The target was a DUF1858 domain-containing protein from Candidatus Peregrinibacteria.

Target sequence: MHSVTSKPIQRNMRVIDVIALVPGAESLFLEYGLHCVRCSLNTVETLEEGCLGHGMNEEDIDDLIGDLNELFFCQPKRPEKITVTKAGAEALAHVLQKEEDVQQNFVMTFDGRGSFCLECGEEKSVEGHVFFHPDVPNMCIVVDDRILRRIGGAVIDVREGRFTLDIPGDEKCCEEKECTCE

Starting nanobody, numbered sequentially along the chain: QVQLQESGGGLVQAGGSLRLSCTTSGLTSSIAILSWFRQAPGEEREFVGAIIESNGSTDYADSVKGRFTISRDNAKNTFYLQMNSLKTEDTAVYYCAAELLGRIRFDRDSQYWGQGTQVTVSS

All structures and effects on binding described here were computed rather than measured.

The first round made the swap Asp109Glu in the binder's CDR3, and predicted affinity was essentially unchanged. Asp109 had only grazed target Arg113, and the longer glutamate found no steady partner. The starting design remained the reference, the running best on which each swap was made.

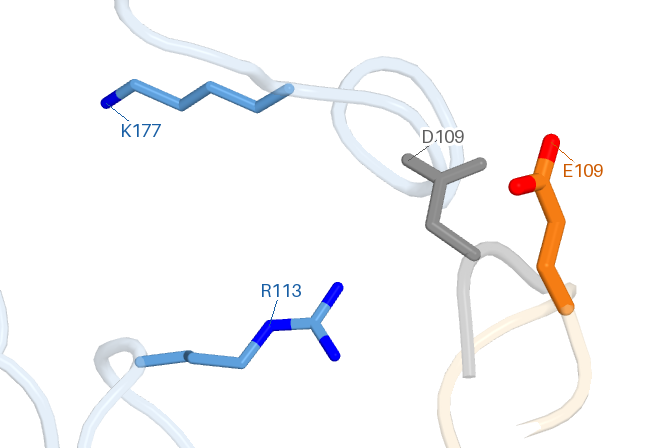
Asp109Glu with target Arg113 and Lys177, showing the old side chain in gray, the new one in orange and target residues in blue. Each close-up shows one of several predicted models, with close polar atoms joined by dashes; a bond that most other predictions lack is treated as absent in the text.

Asn55Gly, in CDR2, was predicted to be tolerated, leaving the reference as it was. Asn55 had hydrogen-bonded to target His94 and rested against it, whereas glycine hardly reached it. That hydrogen bond apparently contributed little.

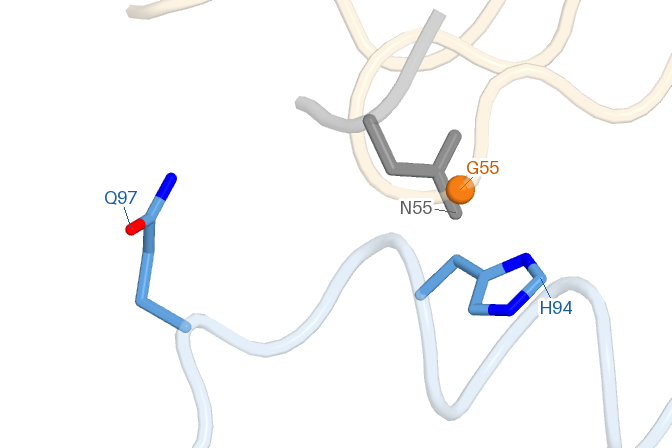
Asn55Gly with target His94 and Gln97.

Phe106Arg, in CDR3, lowered predicted affinity sharply and was dropped. The binder's ring had nestled among target Met108, Phe116, Cys117, Leu118, Ile156, Phe163, Thr164 and Leu165, while its backbone hydrogen-bonded to target Arg162. With arginine, the binder could not be placed reliably, probably because this largely hydrophobic pocket offers little compensation for burying a charge.

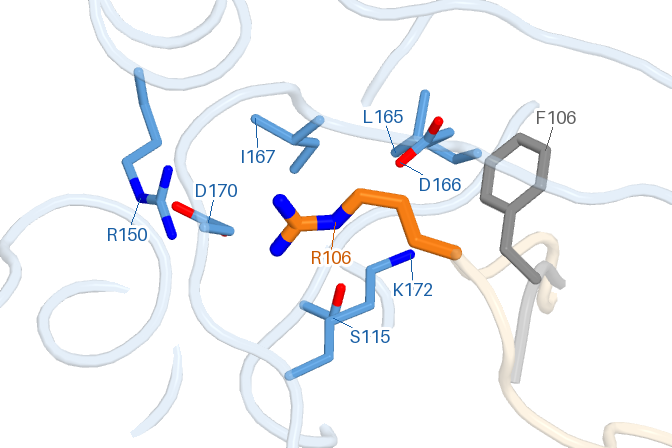
Phe106Arg laid onto the earlier design's pose, with target residues including Ser115, Leu165 and Asp166.

Ile104Leu, also in CDR3, was predicted to be advantageous and became the reference. Both residues made a backbone-to-backbone hydrogen bond with target Leu118 and touched target Phe163, but leucine traded packing against Leu118 for contact with the target's own Phe106. Moving the branch one carbon outward may have fitted this aromatic surface better.

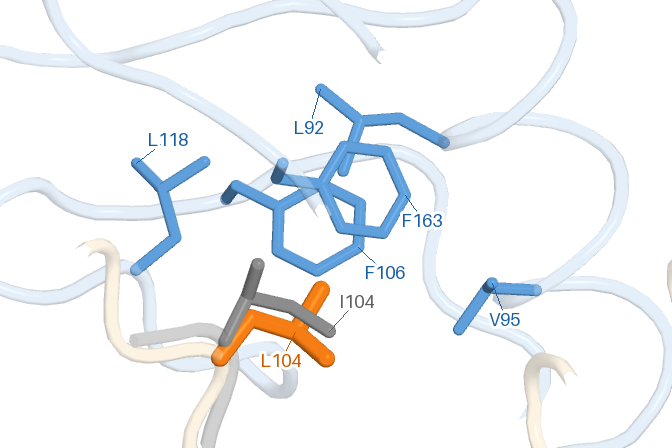
Ile104Leu with target Leu92, Val95, Phe106, Leu118 and Phe163.

With Arg108Asp in CDR3, predicted affinity was higher, and the swap was carried forward. Arg108 had lain near the like-charged target Arg162 in the starting design and had no steady contact in the reference. Aspartate formed a salt bridge with Arg162, suggesting a benefit from complementary charge. In CDR1, Ala32 also gained contact with target Phe163, and Ile33 with target Ala91 and Val158.

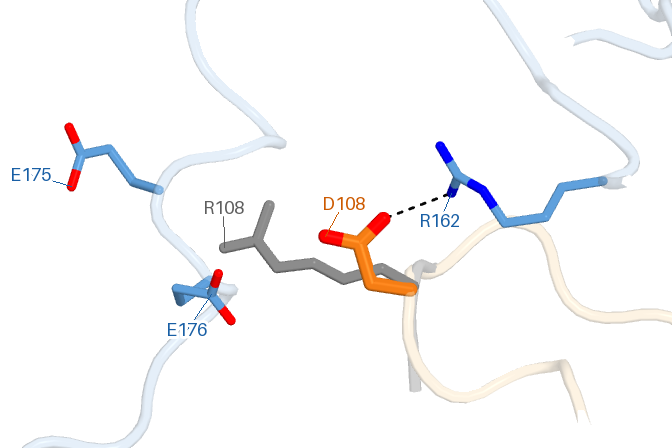
Arg108Asp with target Arg162, Glu175 and Glu176.

The next round, Asp108Pro, was predicted to be damaging, so aspartate stayed. Proline lost the salt bridge to target Arg162, and the new CDR1 contacts went too, although CDR2 gained hydrogen bonds to target His94. Either the missing charge or proline's constraint on the backbone could have been responsible.

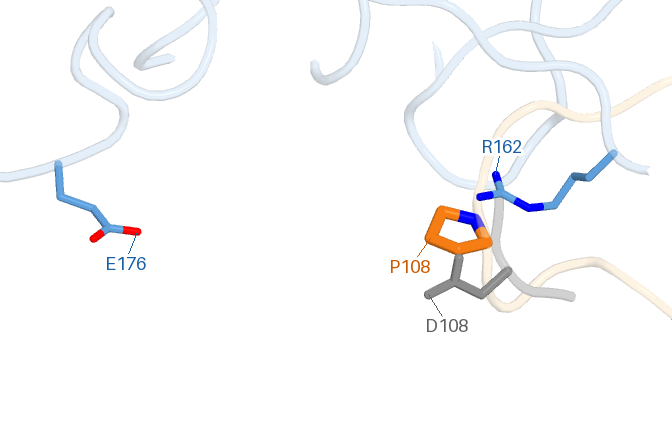
Asp108Pro with target Arg162 and Glu176.

Leu101Met, in CDR3, gave much lower predicted affinity and was discarded. Leucine had lain against His94 and Val95 on a target helix. Methionine kept only Val95, and the recently gained CDR1 contacts disappeared. A flexible, unbranched chain perhaps supported this part of the interface less well.

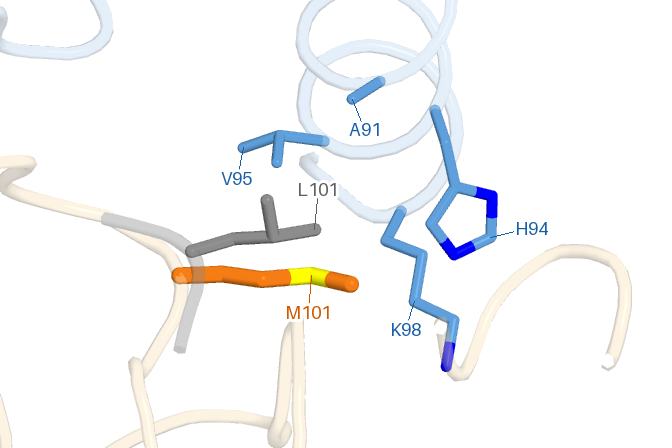
Leu101Met with target Ala91, His94, Val95 and Lys98.

Leu101Val was predicted to be severely damaging, and leucine was retained. The shorter valine only brushed target Val95 and Leu96, and the same CDR1 contacts were lost, though CDR2 gained contacts with target His94. Together, the two swaps suggested that position 101 needed leucine's reach and shape as well as its hydrophobicity.

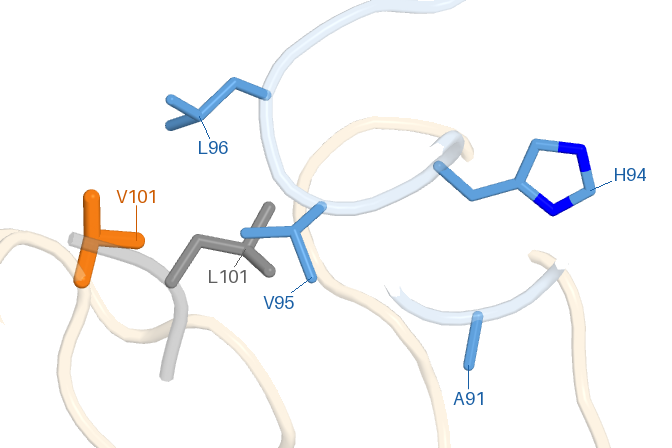
Leu101Val with target Ala91, His94, Val95 and Leu96.

After Phe106Ile in the binder, predicted affinity was far lower, and the reference stood. Phenylalanine had filled the pocket around target Met108, Phe116 and Leu118, while the variant had no dependable binding arrangement. A smaller, branched hydrocarbon presumably could not replace the broad ring.

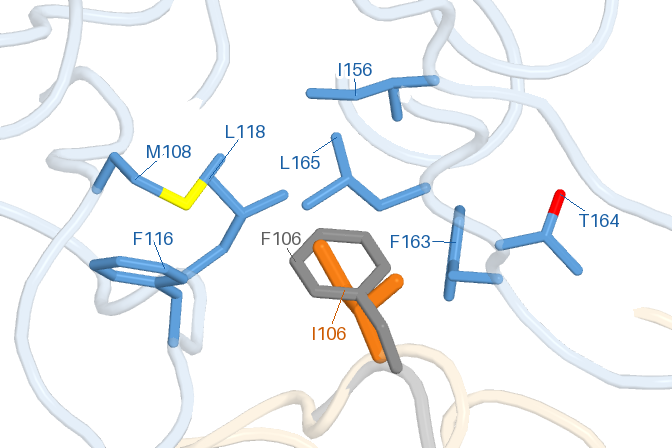
Phe106Ile with target residues including Met108, Phe116, Leu118 and Phe163.

Glu99Lys, near the start of CDR3, was predicted to be highly damaging and was not kept. Glutamate had leaned against target Arg162 and Phe163. Lysine yielded no trustworthy model of the complex, so repulsion from Arg162 was a plausible explanation, but only an inference.

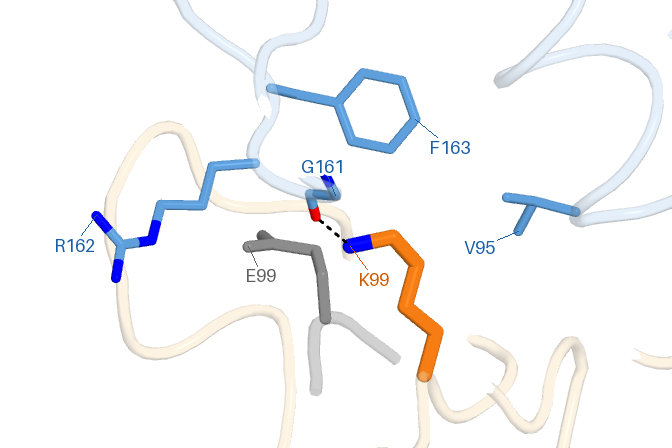
Glu99Lys with target Val95, Gly161, Arg162 and Phe163.

Glu99Leu gave higher predicted affinity and joined the reference. Leucine kept the contact with target Phe163 and gave up Arg162, suggesting that a nonpolar neighbour for the ring suited this spot better than either charge. The surroundings shifted too: binder Ala32 moved from target Phe163 to Val95, framework Phe37 met target Glu160, and CDR2 Ile52 met target His94. Binder Ile33 let go of target Ala91 and Val158.

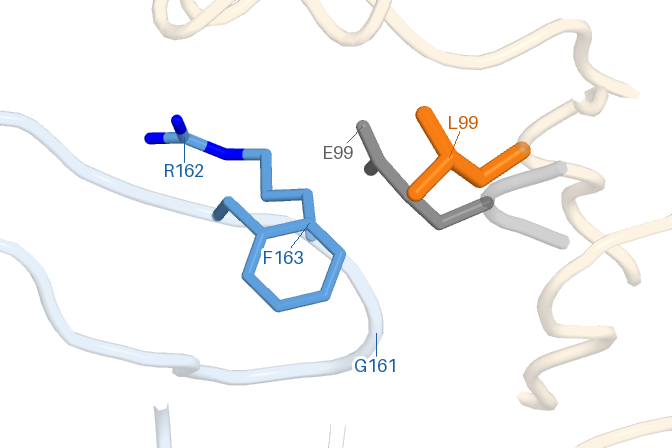
Glu99Leu with target Gly161, Arg162 and Phe163.

In CDR1, Ile33Trp brought a steep fall in predicted affinity and was set aside. Tryptophan kept isoleucine's contacts with target Gly161 and Phe163 and added Ala91 and Val158. Binder Asp107 gained a backbone hydrogen bond and Asp108 a salt bridge. However, binder Phe106 lost its backbone hydrogen bond to target Arg162, and binder Asn55 and Arg105 lost packing against target His94 and Asp111, respectively. The bulky indole may have won its contacts by unsettling the other loops.

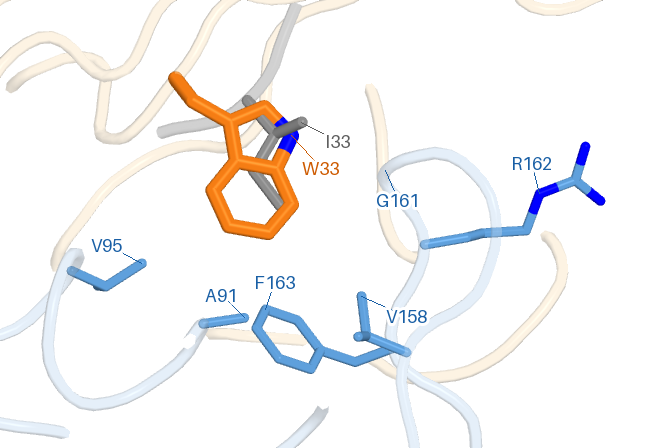
Ile33Trp with target residues including Ala91, Val158, Gly161 and Phe163.

Ser54Ala, in CDR2, left predicted affinity about level and was not adopted. Serine's hydrogen bond to the backbone of target His94 gave way to a nonpolar contact with target Val95, seemingly an even exchange.

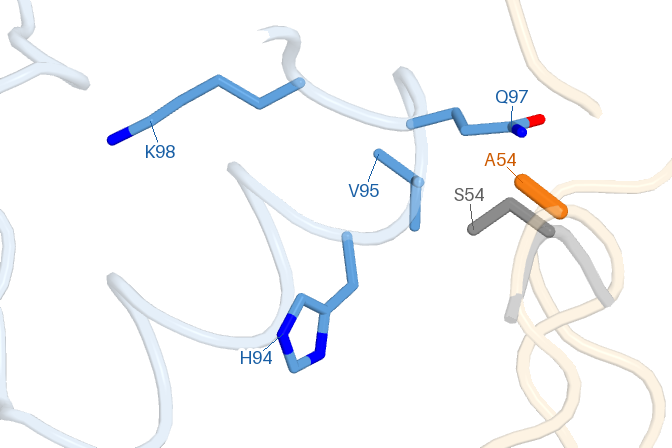
Ser54Ala with target His94, Val95, Gln97 and Lys98.

Next door, Glu53Pro was predicted to be tolerated, and the reference was unchanged. Neither residue engaged the target consistently, and the loop appeared able to accommodate proline.

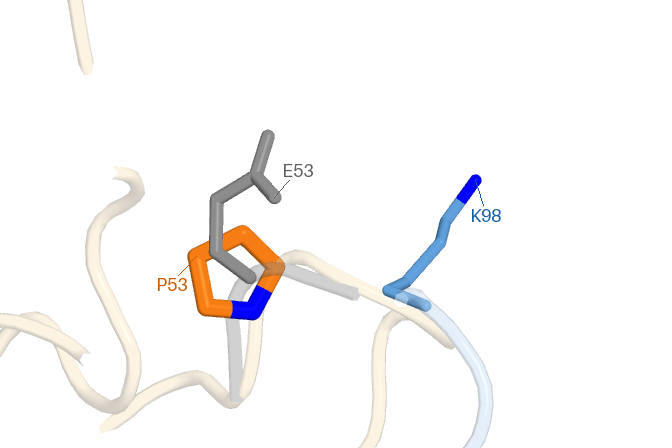
Glu53Pro with target Lys98.

Ser57Leu, also in CDR2, made no appreciable difference to predicted affinity, so serine stayed. Leucine settled against target His94, which serine had only skimmed, and binder Asp108 regained its salt bridge to target Arg162. These added contacts did not explain the flat result.

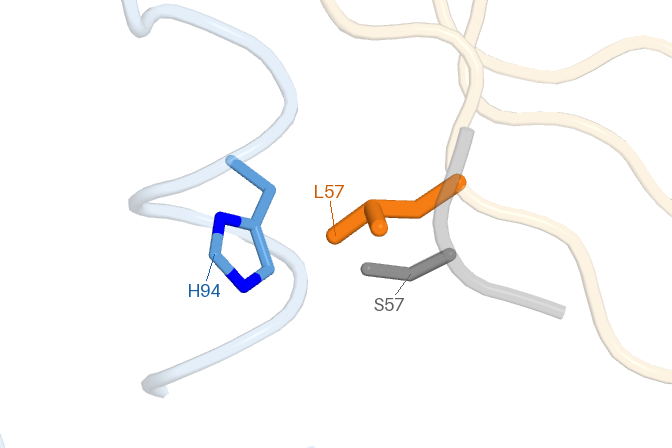
Ser57Leu with target His94.

Back in CDR3, Asp108Glu was predicted to be neutral and was not taken up. In this reference, aspartate made only glancing contact with target Arg162, and glutamate did the same. Negative charge in the vicinity may have mattered more than a fixed salt bridge.

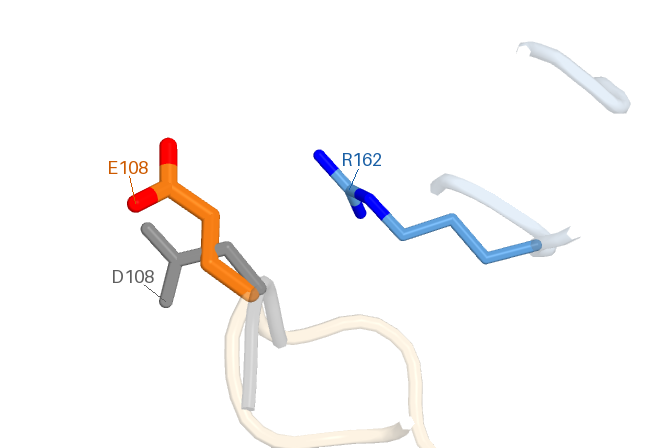
Asp108Glu with target Arg162.

The binder swap Phe106Gln was predicted to be very damaging and was rejected. Where phenylalanine had lined the pocket formed by the target's strands, glutamine left the binder without a reliable placement. A polar amide was probably a poor match for those hydrophobic walls.

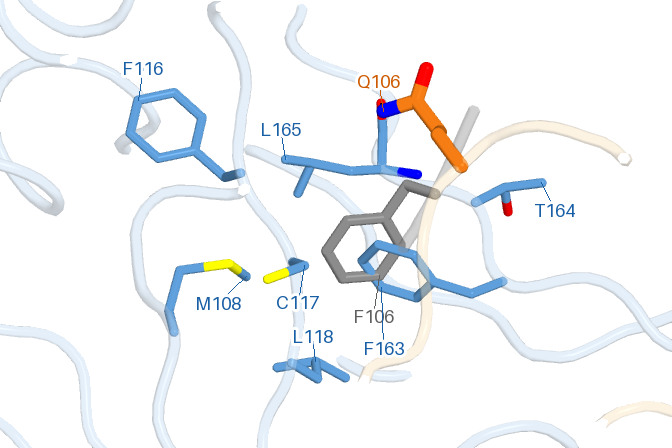
Phe106Gln with target residues including Met108, Phe116, Leu118 and Leu165.

With Ser57Ile, predicted affinity stayed about the same, as did the reference. Isoleucine made fuller contact with target His94 than serine had, just as leucine did, again suggesting that extra hydrophobic surface here was worth little.

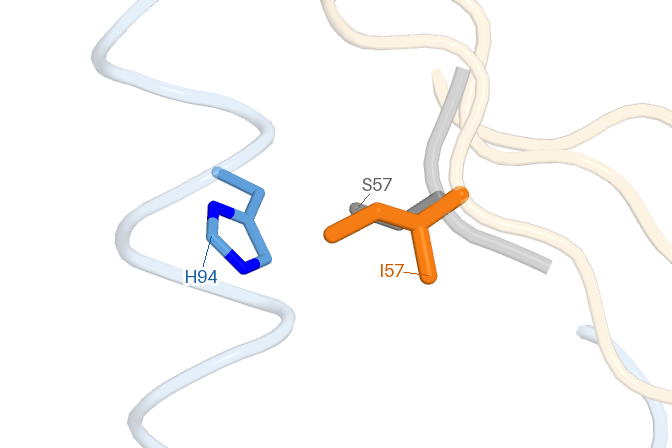
Ser57Ile with target His94.

The best design was Glu99Leu + Ile104Leu + Arg108Asp, with all three swaps in CDR3. Its predicted affinity was far higher than that of the starting nanobody, and its interface was modelled with confidence.

Final sequence: QVQLQESGGGLVQAGGSLRLSCTTSGLTSSIAILSWFRQAPGEEREFVGAIIESNGSTDYADSVKGRFTISRDNAKNTFYLQMNSLKTEDTAVYYCAALLLGRLRFDDDSQYWGQGTQVTVSS

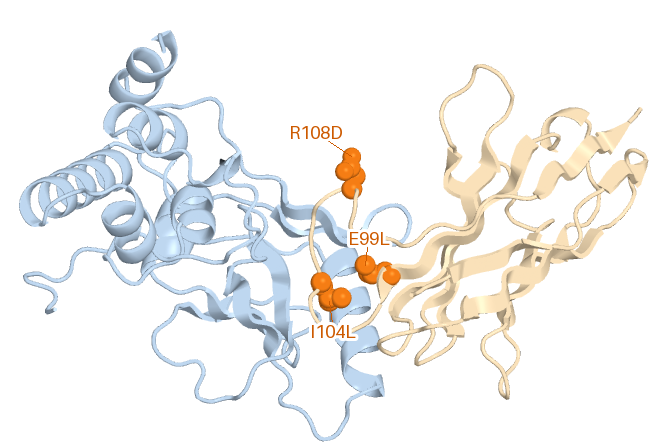
The whole final complex, with the target in pale blue, the binder in pale orange and the side chains changed by Glu99Leu + Ile104Leu + Arg108Asp as orange spheres.

Against this target, the predictions favored a CDR3 with closely fitted hydrophobic side chains. Binder position 106 needed phenylalanine in the pocket around target Met108, Phe116, Leu118 and Phe163, where charged, polar and smaller aliphatic replacements all fared far worse. Leucine was preferred at binder position 101 against target Val95, and at 99 and 104 against target Phe163, with the backbone at 104 bonded to target Leu118. Either acidic residue suited position 108, near target Arg162. Binder Arg103 also formed a salt bridge with target Glu119, and binder Asp107 with target Arg113, but neither position was varied.

The predictions argued against positive charge at binder positions 99 and 108, proline at 108, methionine or valine at 101, and tryptophan in place of the compact Ile33. CDR2 positions 53, 54, 55 and 57 accepted the swaps tried without gaining from them, so the modelled affinity appeared to rest chiefly on shape and charge in CDR3.